# Mutating a minibinder against an acetyltransferase

The target was an acetyltransferase, or possibly one domain of it: MIPFSKGELVAIDDAIIDEIYYWKYEEKQQAAKKWNGLYINEPKIDKSTFFERTKQGRYIYPNVESTLAIMADGQFIGTVGSYWVDKNTNWLEIGIVIYDTKFWESGIGSEVFKLWVDYLFEQNFVHRLGISTWSGNKRMIKLAKKVGMKEEACIRQARIVEGQLYDAIKMGILRDEWTYLND

The starting binder: RSASVSSEFIEFMLSFFFFMSLFFGSSLSSADFQNLSDLRDHLRDILRANGFSDEEIDFADSIVDEVLEDRDDDDPVTEDDIDRLYDAFEELAR

Backbone model:
């Protein structure tokens, strides 16, 4: 458990898996997907199959979960996550999703993302953290900038959303940069 | 589990597709690909960067080809694509 002002980051348990499934596949508004400009009516994965695969958990290091649930006001609102891009440079790519729009303008996203970055850098085996996004996703870019990430790649006009050209964006931060910001 | 794959390879693939299953396509997502070709290229890059052999990379490609034979590489990535890929690599773990 990692506390913040309005809640906590917690390990994913059985009840949280059901909440993730609800928000990904059953909730009707799907506001978190609207920024891509595409709403795809797809076959959804079977609930028991999703439960069994998610229950196994994933770890980036012994006793270090790759993924945590975001709890606020006593309810599940989203997740933070990570995966190894390159173990030779100790480089993780990280993510955040907040499903319930009630929490989008509350400052929780930036507070949680800062916590996630800090938690991962406290693991002595991590050197760099990064994200991949696109130039139209201004919320993700702003969030990355708030934790001190720098743009590291801009592949111009490599992304099409609703018939418009955008850039593919990669951003990142190094351990020494994070340490300096939090002196 | 197939004798041609290591447990490290399978865990890596499951970790990647687990991340994709949670973060692809959301408004606060750090996972973004134009199409299936981009996803394939990224997968090859991270496998190579994490020290997997050309044979293991080719094997991952063959699983992706088999699972997504009904899809064109110019097609946008979907949640169903990611879920089907996850299931395929999980099946190899059994």
């Amino acid at each position: 458990m990692i506390p913040f002002s309005k809640g906590e980051l917690v390990a994913i348990d059985d009840a949280i898996i059901d909440e993730i499934y609800y928000w990904k596949y059953e909730e009707k508004q799907q506001a978190a997907k609207k920024w891509n400009g595409l709403y795809i009516n797809e076959p959804k994965i079977d609930k028991s199959t999703f439960f069994e695969r998610t229950k196994q958990g994933r770890y980036i290091y012994p006793n270090v979960e790759s993924t945590l649930a975001i709890m606020a006001d006593g309810q599940f609102i989203g997740t933070v996550g990570s995966y190894w891009v390159d173990k030779n440079t100790n480089w993780l790519e990280i993510g955040i999703v907040i499903y319930d729009t009630k929490f989008w303008e509350s400052g929780i996203g930036s507070e949680v993302f800062k916590l996630w970055v800090d938690y991962l850098f406290e693991q002595n085996f991590v050197h760099r953290l990064g994200i991949s996004t696109w130039s139209g996703n201004k919320r993700m870019i702003k969030l990355a900038k708030k934790v001190g990430m720098k743009e590291e790649a801009c592949i111009r006009q490599a992304r099409i959303v609703e018939g418009q050209l955008y850039d593919a964006i990669k951003m990142g931060i190094l351990r020494d940069e994070w340490t300096y910001l939090n002196d | 589990r197939s004798a041609s794959v290591s447990s490290e390879f399978i865990e890596f693939m499951l970790s990647f597709f687990f991340f994709m299953s949670l973060f692809f396509g959301s408004s606060l997502s750090s996972a973004d690909f134009q199409n299936l070709s981009d996803l394939r290229d990224h997968l090859r890059d991270i496998l190579r960067a994490n020290g997997f052999s050309d044979e293991e990379i080719d094997f991952a490609d063959s699983i992706v080809d088999e699972v997504l034979e009904d899809r064109d590489d110019d097609d946008p990535v979907t949640e169903d694509d990611i879920d089907r890929l996850y299931d395929a690599f999980e099946e190899l773990a059994r």

None of these binders was made or tested, so all structures and binding effects are predictions.

## Variant 1: Ser30→Asp and Gln34→Arg

Binder loop residue Ser30 hydrogen-bonded to the target's Ile94 and Ser132 backbones, while Gln34 lay against target Arg159 and bonded to Ile160's backbone. The predicted result of mutating both was no net change in binding, so the starting design remained the baseline.

Asp30 lost the Ile94 bond but gained a salt bridge to target Arg159, and Arg34 shifted to target Ala158. Gains and losses may have cancelled.

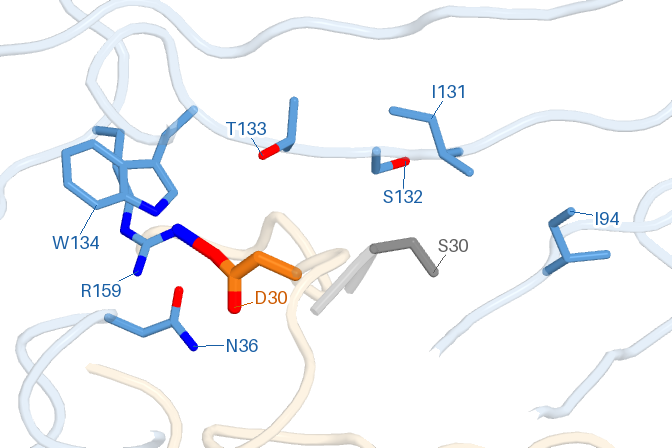
Ser30→Asp near target Ile94, Ser132 and Arg159, with the old side chain gray, the new one orange and target residues blue. The close-ups each come from a single predicted structure, whose polar contacts are dashed; the text goes by what most predictions agree on, which may be fewer bonds.

## Variant 2: Asn50→Val and Asp80→Phe

Binder Asn50, in helix 2, hydrogen-bonded to the backbone of target Val85 and Lys87. Asp80, in helix 4, made a backbone hydrogen bond with target Glu42. These mutations probably left the binder holding on far less tightly, and were dropped.

No reliable pose emerged. Valine cannot reproduce asparagine's side-chain hydrogen bonds, which may explain it, though Phe80 could equally have been responsible.

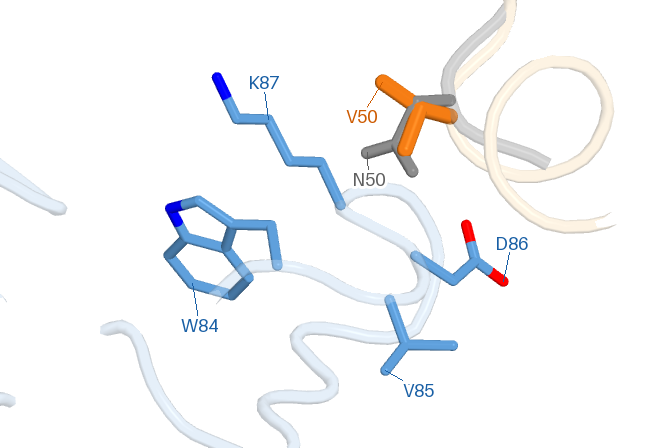
Asn50→Val, overlaid on the baseline's pose, beside target Val85, Asp86 and Lys87.

## Variant 3: Ser15→Gln and Gly51→Asn

Ser15, in the binder's helix 1, only grazed target Arg58 and Tyr83, and loop residue Gly51 had no consistent partner. For predicted binding, this variant was an improvement and became the baseline.

Gln15 packed against target Tyr83 and hydrogen-bonded to the Tyr59 and Trp84 backbones, while Asn51 just brushed target Asn88. Glutamine's longer polar reach looked the likelier explanation, although neither mutation was tried alone.

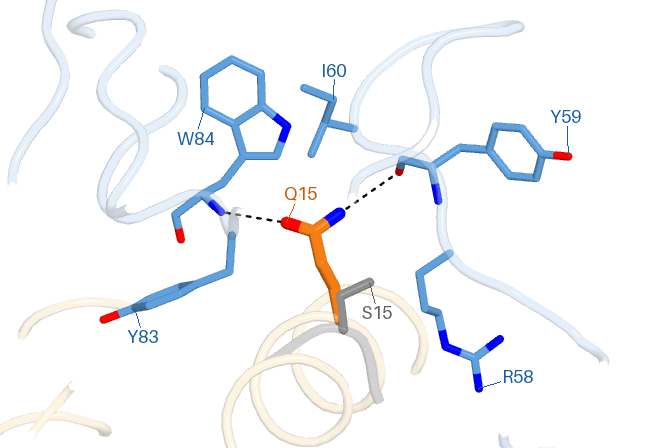
Ser15→Gln with target Arg58, Tyr59, Tyr83 and Trp84.

## Variant 4: Gln15→Tyr and Phe19→Met

This pair replaced the binder's new Gln15 and, one turn along, Phe19, which rested on target strand residues Gly81, Ser82, Tyr83, Ile94 and Gly95. A large impairment of binding was predicted, and the baseline stood.

The binder could not be placed with confidence. Glycines leave room for a flat ring to lie against a sheet, and flexible methionine may have filled that space poorly. Losing Gln15's amide could also have mattered.

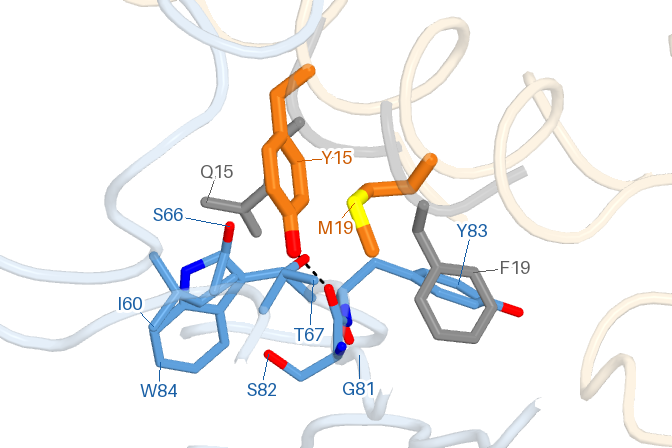
Phe19→Met and Gln15→Tyr near target Gly81, Ser82, Tyr83 and Trp84.

## Variant 5: Leu22→Ser and Asp83→Gly

Binder Leu22, in helix 1, lightly touched target Ile20, Phe50 and nearby residues. Asp83, in helix 4, hydrogen-bonded to target Tyr25, packed against Ile45 and formed a salt bridge with Arg53. The mutated binder was expected to bind much less tightly and was set aside.

Ser22 fell short of Ile20 and Phe50, and Gly83 kept only a backbone bond with Arg53. Lost hydrophobic cover, lost charge pairing and glycine's tendency to loosen helices were all plausible causes.

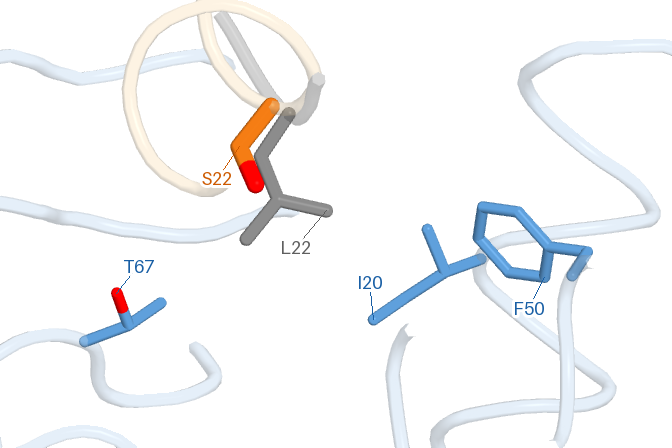
Leu22→Ser facing target Ile20, Phe50 and Thr67.

## Variant 6: Phe18→Val and Ile46→Phe

The binder's Phe18, in helix 1, sat against target Thr54, Arg58 and Thr67, and Ile46, in helix 2, against target Val85. In terms of modelled binding, the variant was severely impaired, so neither mutation was kept.

Phe46 still reached Val85, but Val18 merely skimmed target Arg53 and Gln56. That suggested valine was too short to replace the ring.

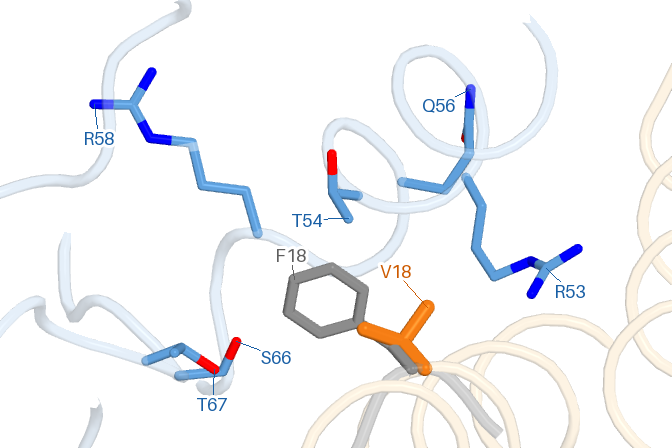
Phe18→Val among target Arg53, Thr54, Gln56, Arg58 and Thr67.

## Variant 7: Leu22→Phe and Ser27→Ile

Binder Leu22 had only light contacts, as did loop residue Ser27, near target Ala32, Asn36 and Asn137. Enlarging both brought a steep predicted loss of binding, leaving the baseline in place.

Phe22 packed against target Ile20, Phe50, Thr54, Thr67 and Thr79, and Ile27 reached target Met140. However, binder Phe18 lost target Thr67, and binder Leu28 lost target Arg139. The added bulk may have displaced neighbors that already fitted well.

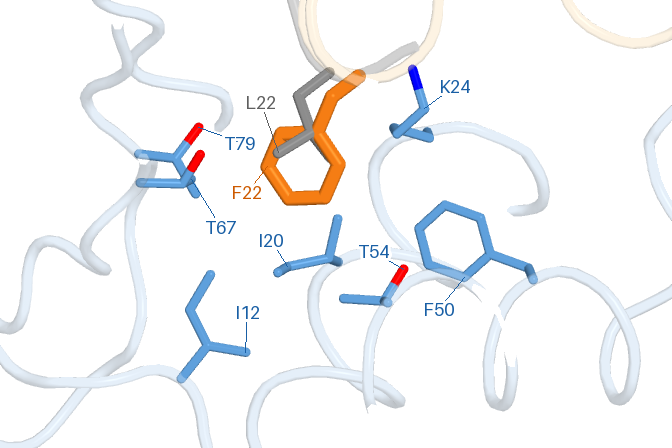
Leu22→Phe with target Ile20, Phe50, Thr54, Thr67 and Thr79.

## Variant 8: Ser29→Val and Tyr86→Leu

Binder loop residue Ser29 paired backbone to backbone with target Ile96. Tyr86, in helix 4, lay against target Arg53 and hydrogen-bonded to Arg58. The mutations probably left the binder less tightly bound and were not carried forward.

Val29 touched target Gly95 instead of bonding to Ile96, and Leu86 kept Arg53 but lost Arg58. Removing either hydroxyl could have been costly.

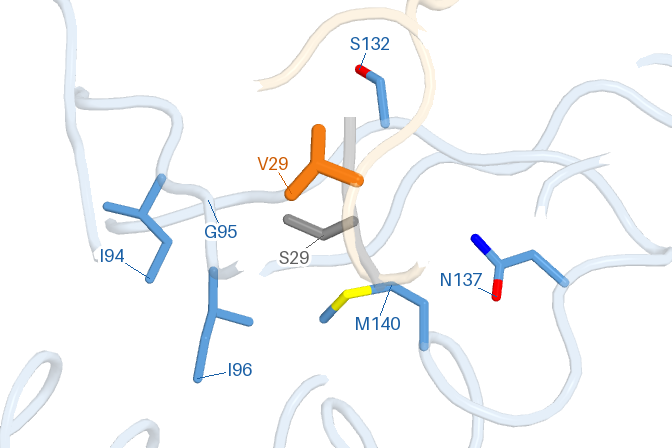
Ser29→Val beside target Ile94, Gly95 and Ile96.

## Variant 9: Asp32→Pro and Glu90→Asp

Binder Asp32, in the loop, made a backbone hydrogen bond with target Arg159. Glu90, in helix 4, touched target Arg53 and formed a salt bridge with Arg58. Binding-wise, the variant was predicted to be about unchanged, and the baseline stayed.

Pro32 made only glancing contacts, while Asp90 preserved the salt bridge. Binder Ser29's bond to target Ile96 also disappeared, suggesting that it was dispensable.

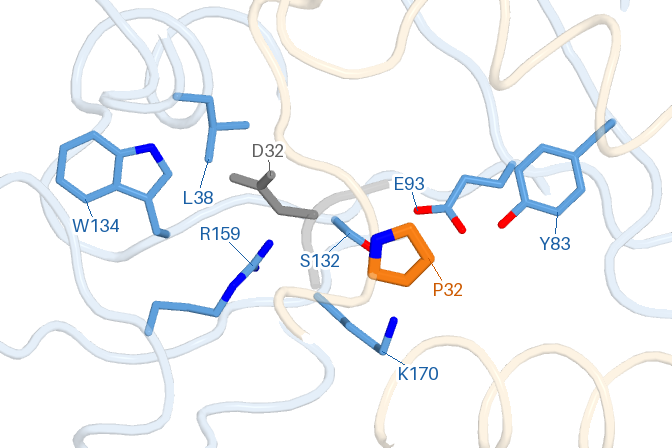
Asp32→Pro near target Tyr83, Glu93, Ser132, Arg159 and Lys170.

## Variant 10: Ser30→Gly and Glu79→Lys

In this baseline, binder Ser30 only brushed target Ser132 and Thr133. Glu79, in helix 4, formed salt bridges with target Lys24 and Lys33 and touched Tyr25. What followed these mutations was weaker predicted binding, so both were discarded.

Gly30 made a backbone bond with Ser132, and Lys79 paired with target Glu42. That salt bridge apparently did not make up for leaving the lysines, although glycine may also have loosened the loop.

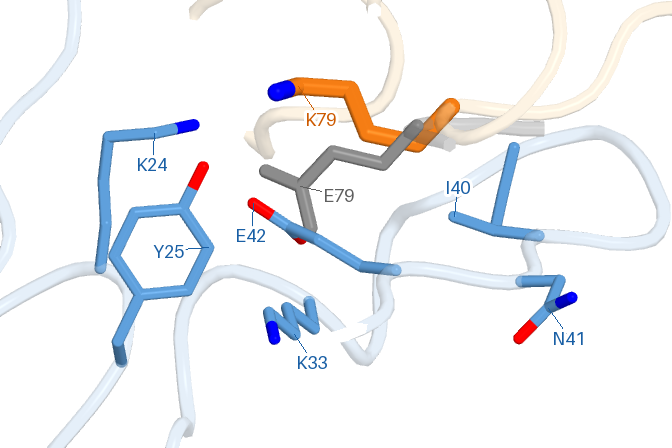
Glu79→Lys with target Lys24, Tyr25, Lys33 and Glu42.

## Variant 11: Phe12→Met and Ser26→Pro

Binder Phe12, in helix 1, packed against target Trp84, and loop residue Ser26 grazed target Ala32, Asn36, Val97 and Tyr99. The resulting binder was expected to bind far less tightly and was rejected.

Without a dependable pose, contacts could not explain this. Methionine removed an aromatic pairing, and proline may have forced an unsuitable loop shape.

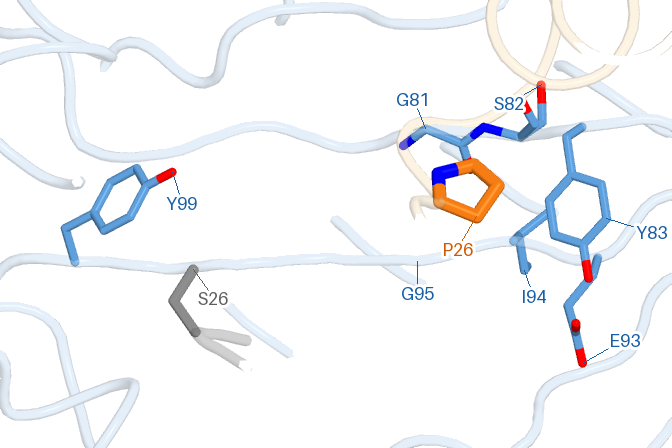
Ser26→Pro, overlaid on the baseline's pose, with target Tyr83, Ile94, Gly95 and Tyr99.

## Variant 12: Phe12→Gln and Tyr86→Phe

This variant altered the binder's Phe12, against target Trp84, and Tyr86, against target Arg53 and Arg58. Its modelled binding was badly impaired, and the baseline held.

Gln12 hydrogen-bonded to Trp84's backbone, and Phe86 lost the Arg58 bond. The pose shifted, separating binder Phe18, Ile46 and Glu79 from target Thr67, Val85 and Lys24, respectively. Phe12's ring or Tyr86's hydroxyl may have helped seat the whole binder.

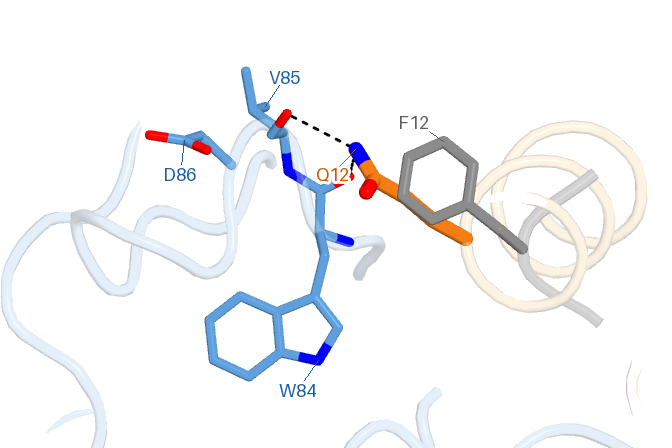
Phe12→Gln beside target Trp84, Val85 and Asp86.

## Variant 13: Phe19→Met and Glu79→Phe

Binder Phe19 covered the target's sheet around Gly81 and Gly95, while Glu79 paired with target Lys24 and Lys33. Replacing them led to a large predicted drop in binding, and neither mutation was retained.

As with the earlier Met19 variant, no credible pose was found. The repeat cast suspicion on losing Phe19's ring, but Phe79 also removed a well-placed charge.

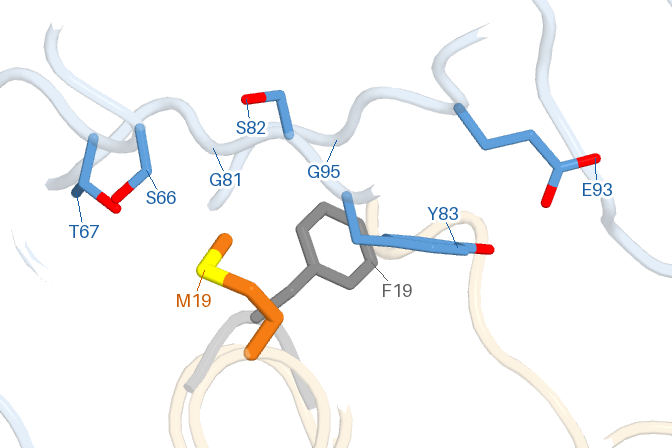
Phe19→Met over target Gly81, Ser82, Tyr83 and Gly95.

## Variant 14: Ser29→Tyr and Asp83→Leu

Binder Ser29 bonded to target Ile96's backbone, and Asp83 engaged target Tyr25, Ile45 and Arg53. This pair probably left binding much weaker, so the baseline was kept.

Tyr29 made only faint contacts. Leu83 still packed against Ile45 but, like Gly83, lost the Tyr25 bond and Arg53 salt bridge. Packing seemed a poor substitute for the carboxylate, and tyrosine may have been too large for the loop.

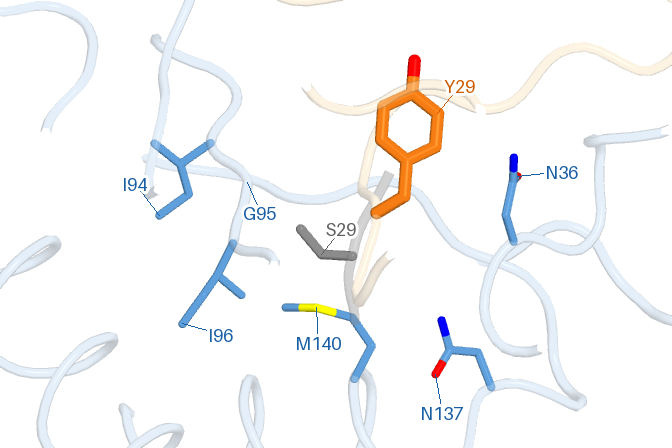
Ser29→Tyr near target Ile96, Asn137 and Met140.

## Variant 15: Phe16→Ser and Phe33→Arg

The binder's Phe16, in helix 1, rested against target Tyr83, while loop residue Phe33 just reached target Arg159. For computed binding, this variant was greatly impaired and went no further.

Its placement was too uncertain to read contacts from. Serine removed an aromatic partner for Tyr83, and Arg33 might have been repelled by Arg159.

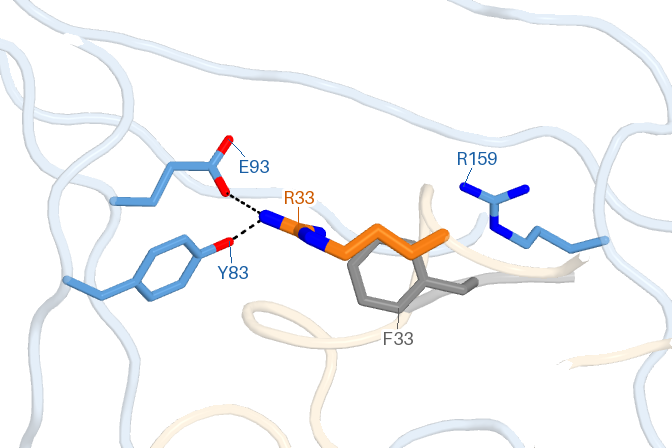
Phe33→Arg with target Tyr83, Glu93 and Arg159.

## Variant 16: Ser30→Asp and Asp38→Glu

Binder Ser30 lightly touched target Ser132 and Thr133, and Asp38, in helix 2, formed a salt bridge with target Arg159. The mutations had no net predicted effect on binding, and the baseline remained.

Asp30 packed against target Trp134, Glu38 had no lasting contact, and binder Asp32 picked up target Lys170. As in variant 1, this region seemed able to trade polar partners cheaply.

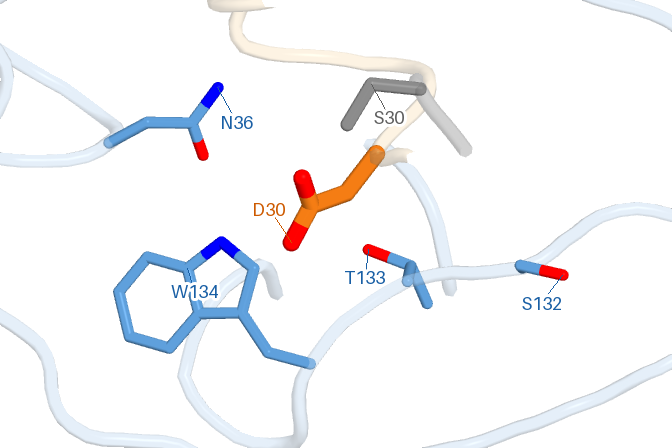
Ser30→Asp near target Ser132, Thr133 and Trp134.

## Variant 17: Ser27→Gly and Ala31→Pro

Both binder loop residues made only marginal contact, Ser27 with target Ala32, Asn36 and Asn137, and Ala31 with target Tyr83, Glu93 and Ser132. The mutations probably left the binder more tightly bound, and this variant became the baseline.

Gly27 made a backbone hydrogen bond with Asn36, and Pro31 packed against Tyr83. Binder Ser29 exchanged its bond with target Ile96 for one to Ile94's backbone and packed against Ile131. Glycine may have allowed a turn that isoleucine could not, while proline stiffened the loop, but their effects were not separated.

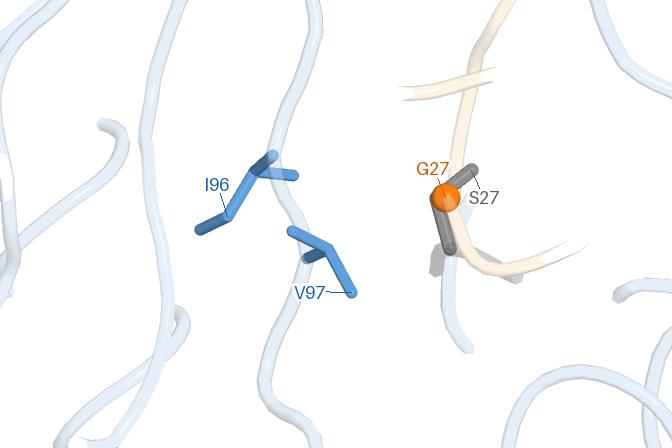
Ser27→Gly beside target Ile96 and Val97.

## The final design

Variant 17 was the best overall, with a confidently modelled interface and better predicted binding than the start. It carried Ser15→Gln, Ser27→Gly, Ala31→Pro and Gly51→Asn.

Its sequence: RSASVSSEFIEFMLQFFFFMSLFFGSGLSSPDFQNLSDLRDHLRDILRANNFSDEEIDFADSIVDEVLEDRDDDDPVTEDDIDRLYDAFEELAR

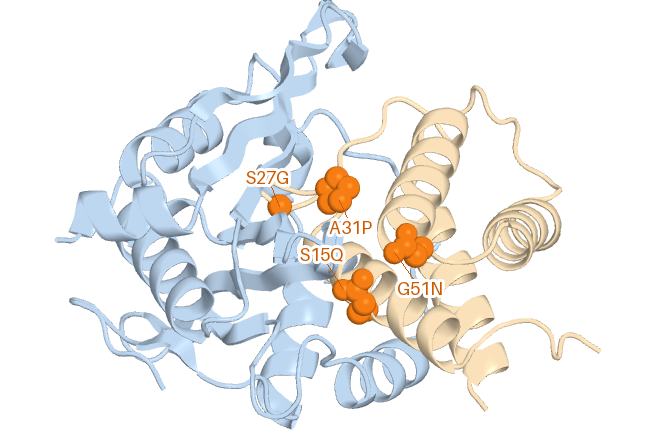
The final complex, with the target pale blue, the binder pale orange and side chains that differ from the start as orange spheres.

## What the predictions favored

Mutations always came in pairs, so these preferences were inferences. In the binder's helix 1, the predictions favored aromatic rings: Phe12 on target Trp84, Phe16 on Tyr83, Phe18 by Thr54 and Thr67, and Phe19 across Gly81 and Gly95. Binder Phe23 covered the same sheet but was never varied. Gln15 supplied polar reach to the target's backbone, and medium-sized Leu22 fared better than serine or phenylalanine.

The binder's loop seemed to need the right shape, with Gly27, a small polar Ser29 and Pro31. Positions 30, 32, 34 and 38 tolerated the changes in the neutral variants.

In helix 2, the favored designs kept Ile46 on target Val85 and Asn50 bonded to the nearby backbone. In helix 4, they kept acids facing the target's basic residues, Glu79 toward Lys24 and Lys33 and Asp83 toward Arg53, with Tyr86 alongside.

The predictions argued against replacing the helix 1 rings, removing or reversing those charges, putting proline at binder position 26, and adding bulk at 22, 27 or 29 simply to make more contact.